Target, the MPN domain of the human deubiquitinase MYSM1: VKVASEALLIMDLHAHVSMAEVIGLLGGRYSEVDKVVEVCAAEPCNSLSTGLQCEMDPVSQTQASETLAVRGFSVIGWYHSHPAFDPNPSLRDIDTQAKYQSYFSRGGAKFIGMIVSPYNRNNPLPYSQITCL

Starting design, a 69-residue minibinder: SAKERRLNEFTRRKLRFIRILMDDDKDADDKELHDALDNIESAVAKHQLTKKDLDDIANAIRKHLRRNQ

The site centres on a target helix bearing hydrophobic L9, I10, L13 and V17 among E6, D12, H14 and H16. Around it lie strand residues A42 to P44 and loops carrying M19 and P118 to Y127. The binder meets it mainly through helices 1 and 3.

Every structure and change in binding here is predicted, not measured. Each variant is compared with the baseline, the best design so far.

## Variant 1

Will L7→Y, K14→T and I57→M let the binder engage the target more strongly?

No, far less strongly, by prediction. In the baseline, L7 rests against target V17, S18 and M19, K14 forms a salt bridge with target D12, and I57 touches target L13. The variant has no reliable pose, and blame cannot be divided among its mutations.

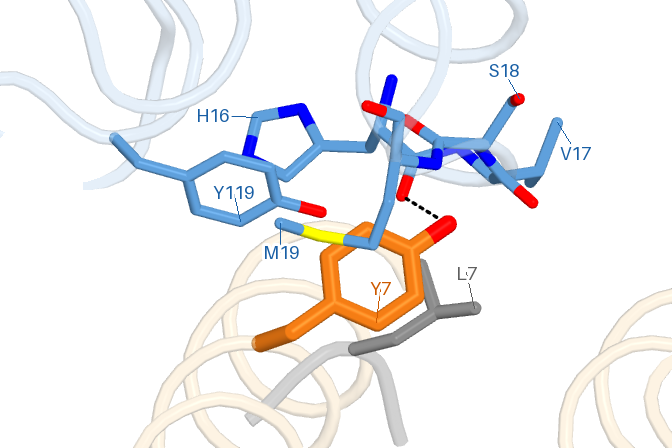
L7→Y near target H16 to M19 and Y119, with the old side chain gray, the new orange and the target's residues blue. Dashes in these pictures mark polar contacts in a single prediction; the description keeps to bonds found in a majority of the models.

## Variant 2

How do K14→L, I57→L and L65→V affect complex formation?

It is predicted to be disfavoured. Leucine cannot keep K14's salt bridge, while the other mutations reshape helix 3 side chains facing target L13 and E6. The lost charge may matter, but the pose is too uncertain to tell.

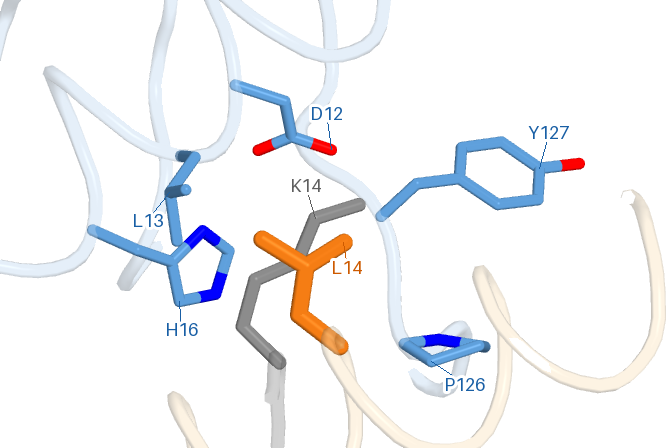
K14→L near target D12, L13, H16, P126 and Y127.

## Variant 3

Is K14→M alone likely to strengthen binding?

No, it is predicted to weaken it greatly. Lysine lies against target D12 and H16, pairing its charge with D12. With methionine, no dependable pose emerges. A flexible, neutral chain seemingly gives up the salt bridge without enough in return.

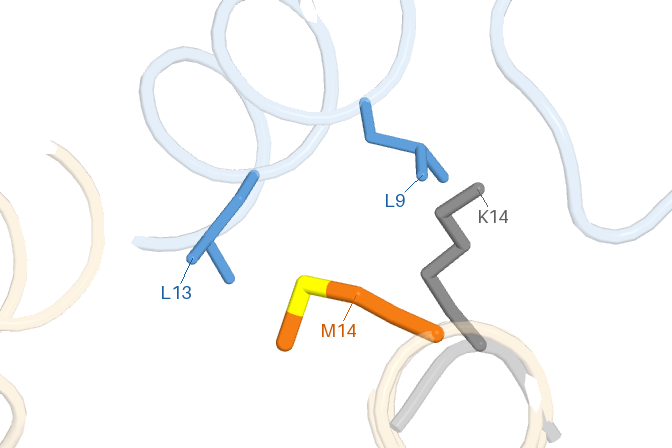
K14→M near target L9 and L13, with the old binder overlaid on the new pose.

## Variant 4

Is the R62→D variant a stronger or weaker binder than the baseline?

Much weaker, as modelled. R62, on helix 3, forms salt bridges with target E6 and E43 and a hydrogen bond to the target's A42 backbone. Aspartate probably repels both glutamates, though the variant cannot be placed with confidence.

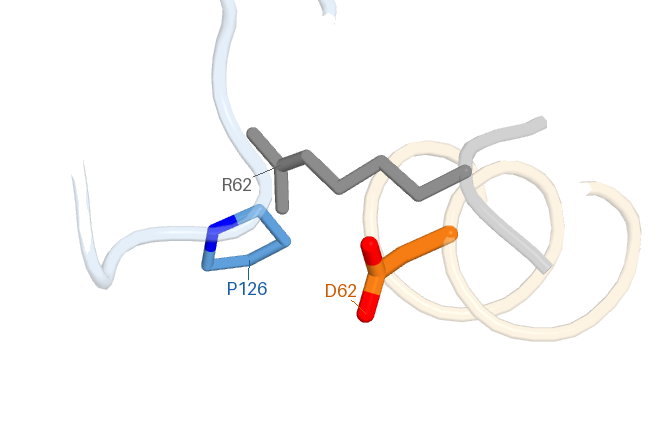
R62→D and target P126, with the old binder overlaid on the new pose.

## Variant 5

Might F10→R, R13→V and A58→G make this a weaker binder?

Not weaker, just about equivalent in prediction. R10 keeps phenylalanine's contact with target Y119 and adds hydrogen bonds to the target backbone at H16 and S18. V13 and G58 only graze the target. Meanwhile, binder T11 loses its hydrogen bond and F17 leaves target P126 and Y127, so gains and losses may cancel. The starting design remains the baseline.

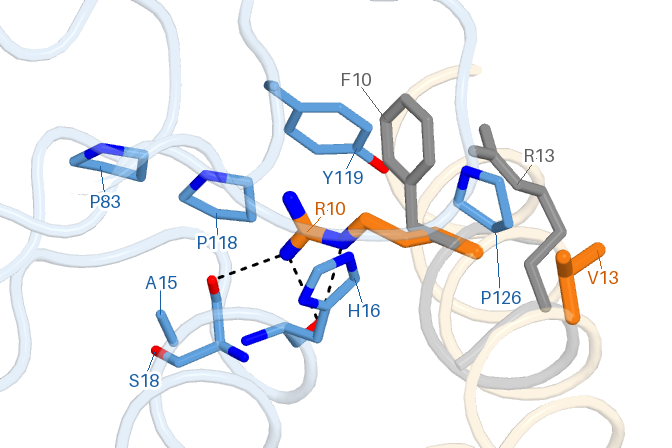
F10→R and R13→V near target H16, S18, P118, Y119 and P126.

## Variant 6

If only improved binding counts, does K14→F with L65→V qualify?

It does: predicted binding rises greatly, and both mutations enter the baseline. F14 gives up the salt bridge but stays against target D12 and H16 and adds L13 and Y127. V65 touches target E6, as leucine did.

A broad, rigid ring spanning the target's helix and loop may repay the lost charge where threonine, leucine and methionine apparently cannot. L65→V also appears in the losing variant 2, which points toward F14, but neither mutation is tested alone.

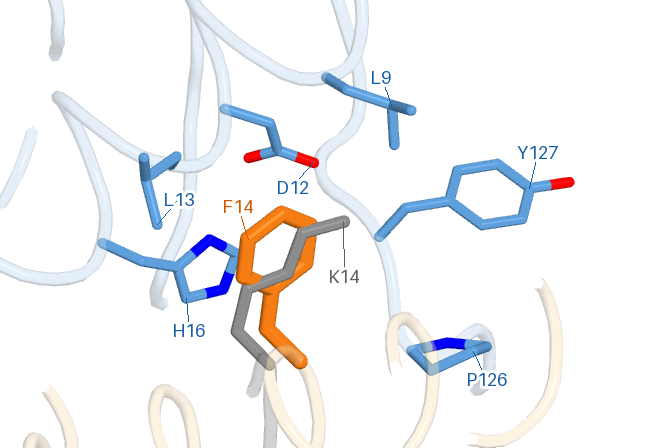
K14→F among target L9, D12, L13, H16, P126 and Y127.

## Variant 7

Will L7→W, T11→Q and F17→M tighten the binder's hold?

No, the computed hold is far weaker. Along helix 1, L7 meets target M19 and Y119, T11 hydrogen-bonds to the target's H16 backbone, and F17 covers target P126 and Y127. Larger residues may crowd the first two positions, and methionine removes a flat ring, but no trustworthy pose confirms either explanation.

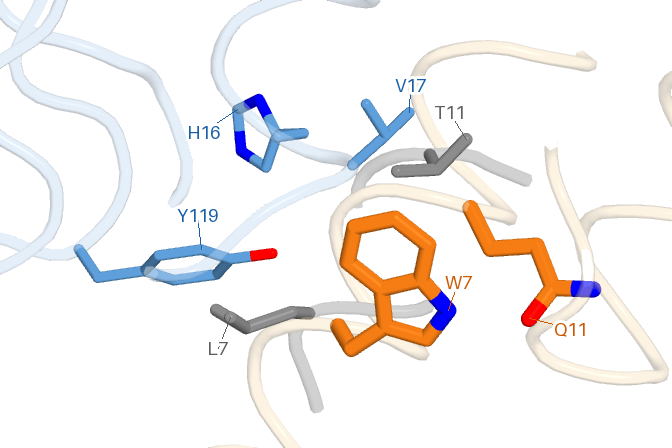
L7→W and T11→Q near target H16, V17 and Y119, with the old binder overlaid on the new pose.

## Variant 8

What does L54→V do to complex formation?

It is predicted to disfavour it strongly. L54 reaches from helix 3 to target L13 and H14. The new pose is uncertain, but valine, shorter and less suited to helices, plausibly leaves that patch underfilled.

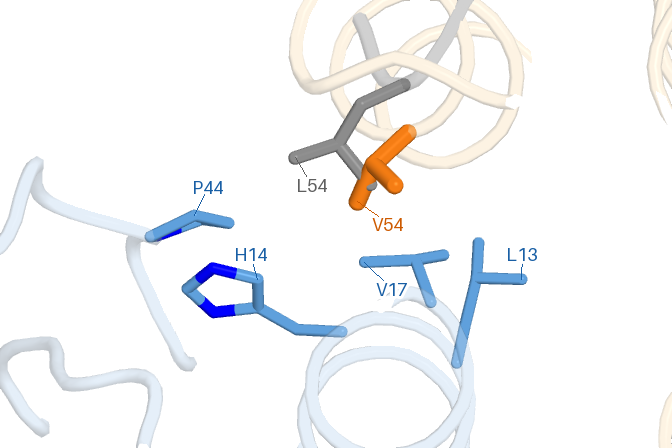
L54→V near target L13, H14, V17 and P44.

## Variant 9

Are I20→Y, L54→F and I57→L likely to strengthen binding?

Yes, predicted binding improves, and all three are carried forward. F54 retains target L13 and H14 and extends to V17 and P44. L57 keeps isoleucine's contact with target L13, while position 20 has no lasting contact before or after. Better filling at 54 would fit valine's failure, although this variant does not isolate it.

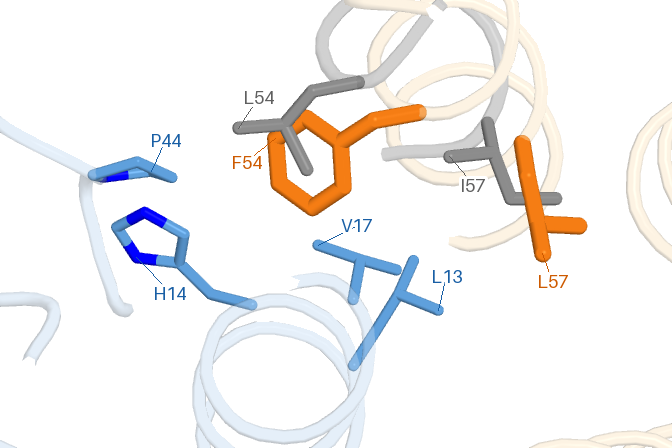
L54→F and I57→L near target L13, H14, V17 and P44.

## Variant 10

Do F10→W, R13→Y and L21→M give a stronger or weaker binder?

A far weaker one is predicted. In the baseline, F10 lies along target Y119 to R121, R13 hydrogen-bonds to the target backbone at N123 and L125, and L21 touches target L9. Disturbing the grip on the loop is a plausible cause, though the variant yields no convincing pose.

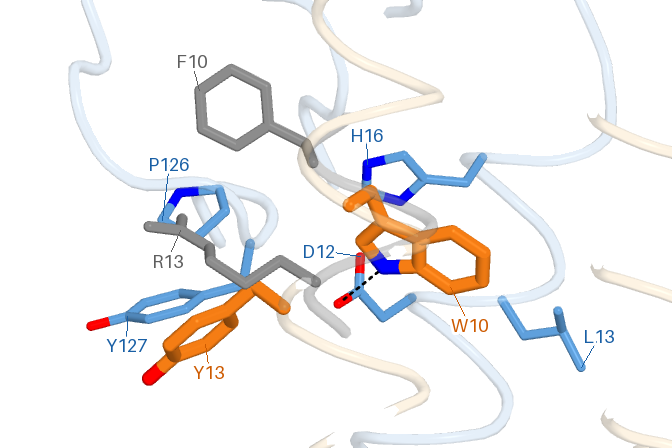
F10→W and R13→Y with target D12, L13, H16, P126 and Y127, the old binder overlaid on the new pose.

## Variant 11

Could R6→I with F14→M weaken the binder?

Yes, it is modelled as weaker. I6 removes a positive charge near target R121 and touches target Y119. M14 keeps target D12, L13 and H16 but loses Y127. This fits a preference for a ring at 14, with the caveat that two positions change.

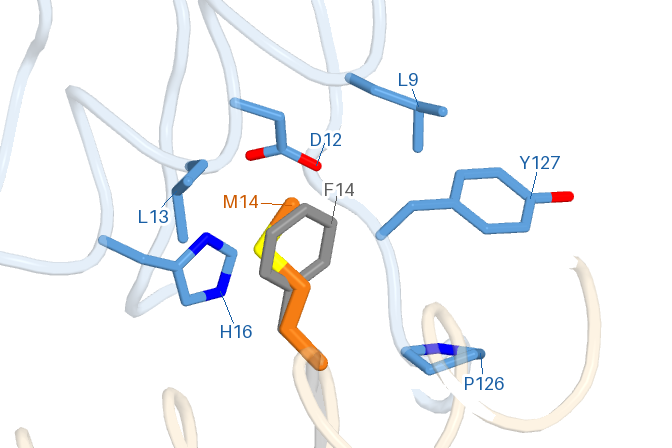
F14→M among target L9, D12, L13, H16, P126 and Y127.

## Variant 12

On a budget reserved for better binders, does D25→F qualify?

It does not: predicted binding is flat. Neither side chain at this binder loop position makes sustained contact with the target, so the ring presumably has nothing to pack against.

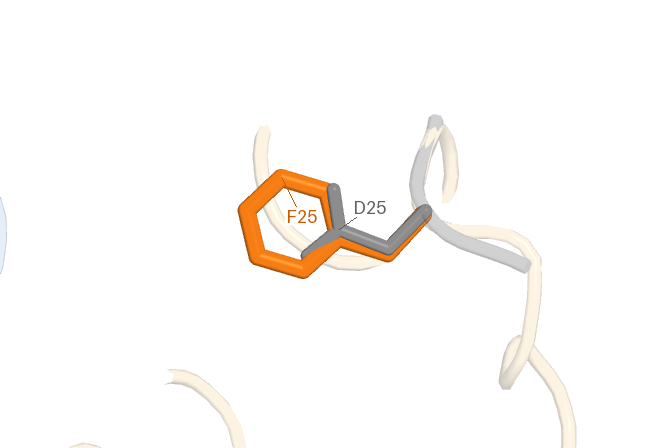
D25→F, with no target residue close enough to draw.

## Variant 13

Will R62→Y let the binder engage more strongly?

No, engagement is expected to weaken. Tyrosine stays against target E6 and I10, adds A41 and R71, and hydrogen-bonds to the target's A42 backbone, but the salt bridge to target E43 disappears. Together with R62→D, this suggests that positive charge matters more here than extra packing.

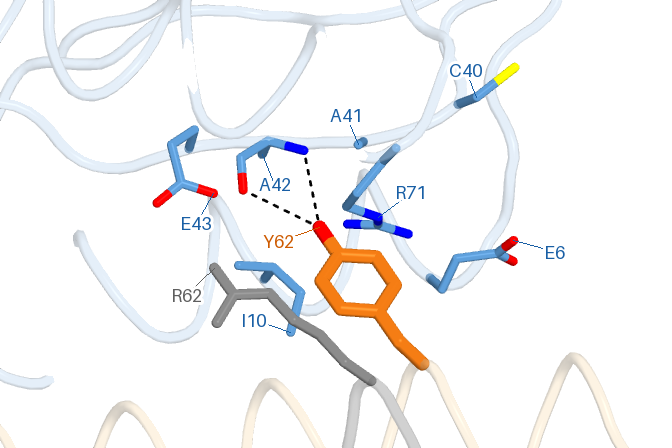
R62→Y among target E6, I10, C40 to E43 and R71.

## Variant 14

How does complex formation respond to R13→H, F54→L and R62→S?

It is predicted to be heavily disfavoured. The binder loses the arginine that bonds to the target loop, the ring that reaches target V17 and P44, and the charge paired with target E43. No clear pose results, and any of these losses could contribute.

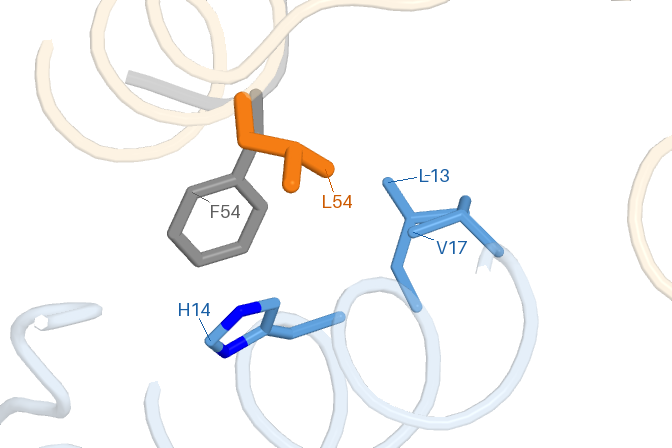
F54→L near target L13, H14 and V17, with the old binder overlaid on the new pose.

## Variant 15

Is I40→L likely to strengthen binding?

No, it is predicted to be neutral, and the baseline stands. On helix 2, isoleucine only brushes target L13 and V17, whereas leucine settles against V17. That small gain may be offset as binder R13 loses its hydrogen bond to target N123.

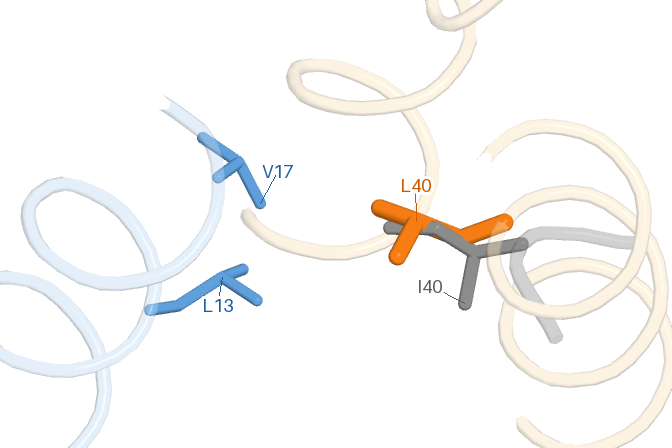
I40→L near target L13 and V17.

## Variant 16

Is the E4→K variant stronger or weaker than the baseline?

Slightly stronger by prediction, so it becomes the baseline. Both side chains, near the start of helix 1, lie against target M19. The contacts do not explain the gain.

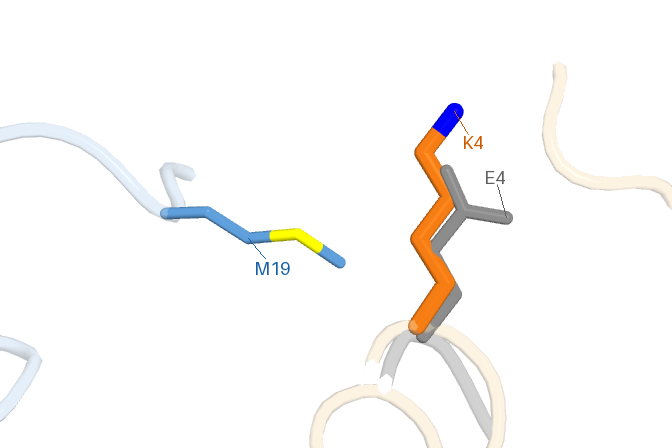
E4→K beside target M19.

## Variant 17

Would D24→L make a weaker binder?

No, the two are computed to be about equal, and D24 stays. Neither residue at this helix 1 position holds a contact with the target, which probably explains the indifference.

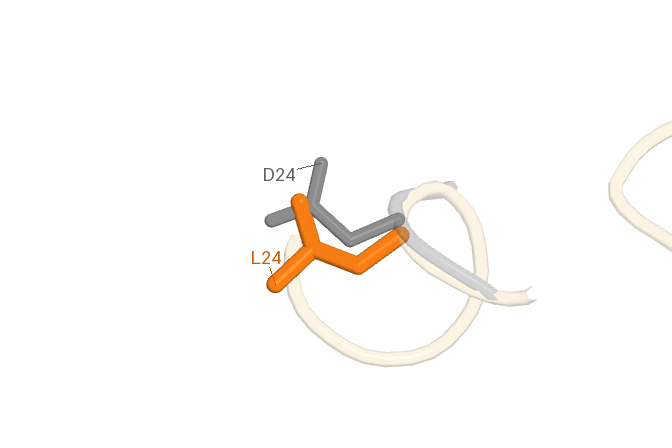
D24→L, with no target residue near enough to show.

## What the predictions favour

The best design carries E4→K, K14→F, I20→Y, L54→F, I57→L and L65→V, and is predicted to bind far better than the start: SAKKRRLNEFTRRFLRFIRYLMDDDKDADDKELHDALDNIESAVAKHQLTKKDFDDLANAIRKHVRRNQ

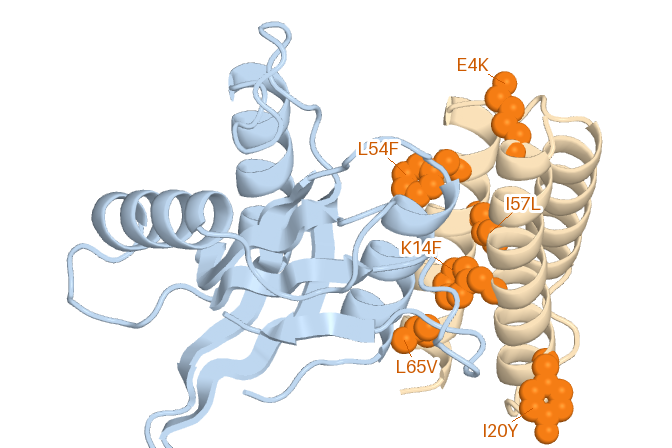
The final complex, with the target pale blue, the binder pale orange and side chains that differ from the start as orange spheres.

The predictions favour phenylalanine at binder positions 14 and 54. Both rings meet target L13, one extending to target Y127 and the other to P44, although each arrives alongside other mutations. They also favour arginine at 62, beside target E6 and E43, and slightly prefer lysine to glutamate at 4.

Supporting positions, judged only in combinations, include hydrophobic L7, F10 and F17 against the target's loops, T11 and R13 for hydrogen bonds to its backbone, and aliphatic L21 and L57 against its helix.

The modelled results argue against methionine at 14, shortening 54 to valine, replacing the positive charge at 62, and changing several loop-facing residues at once without compensating contacts. Added hydrophobicity at 24 or 25, away from the target, brings no predicted benefit.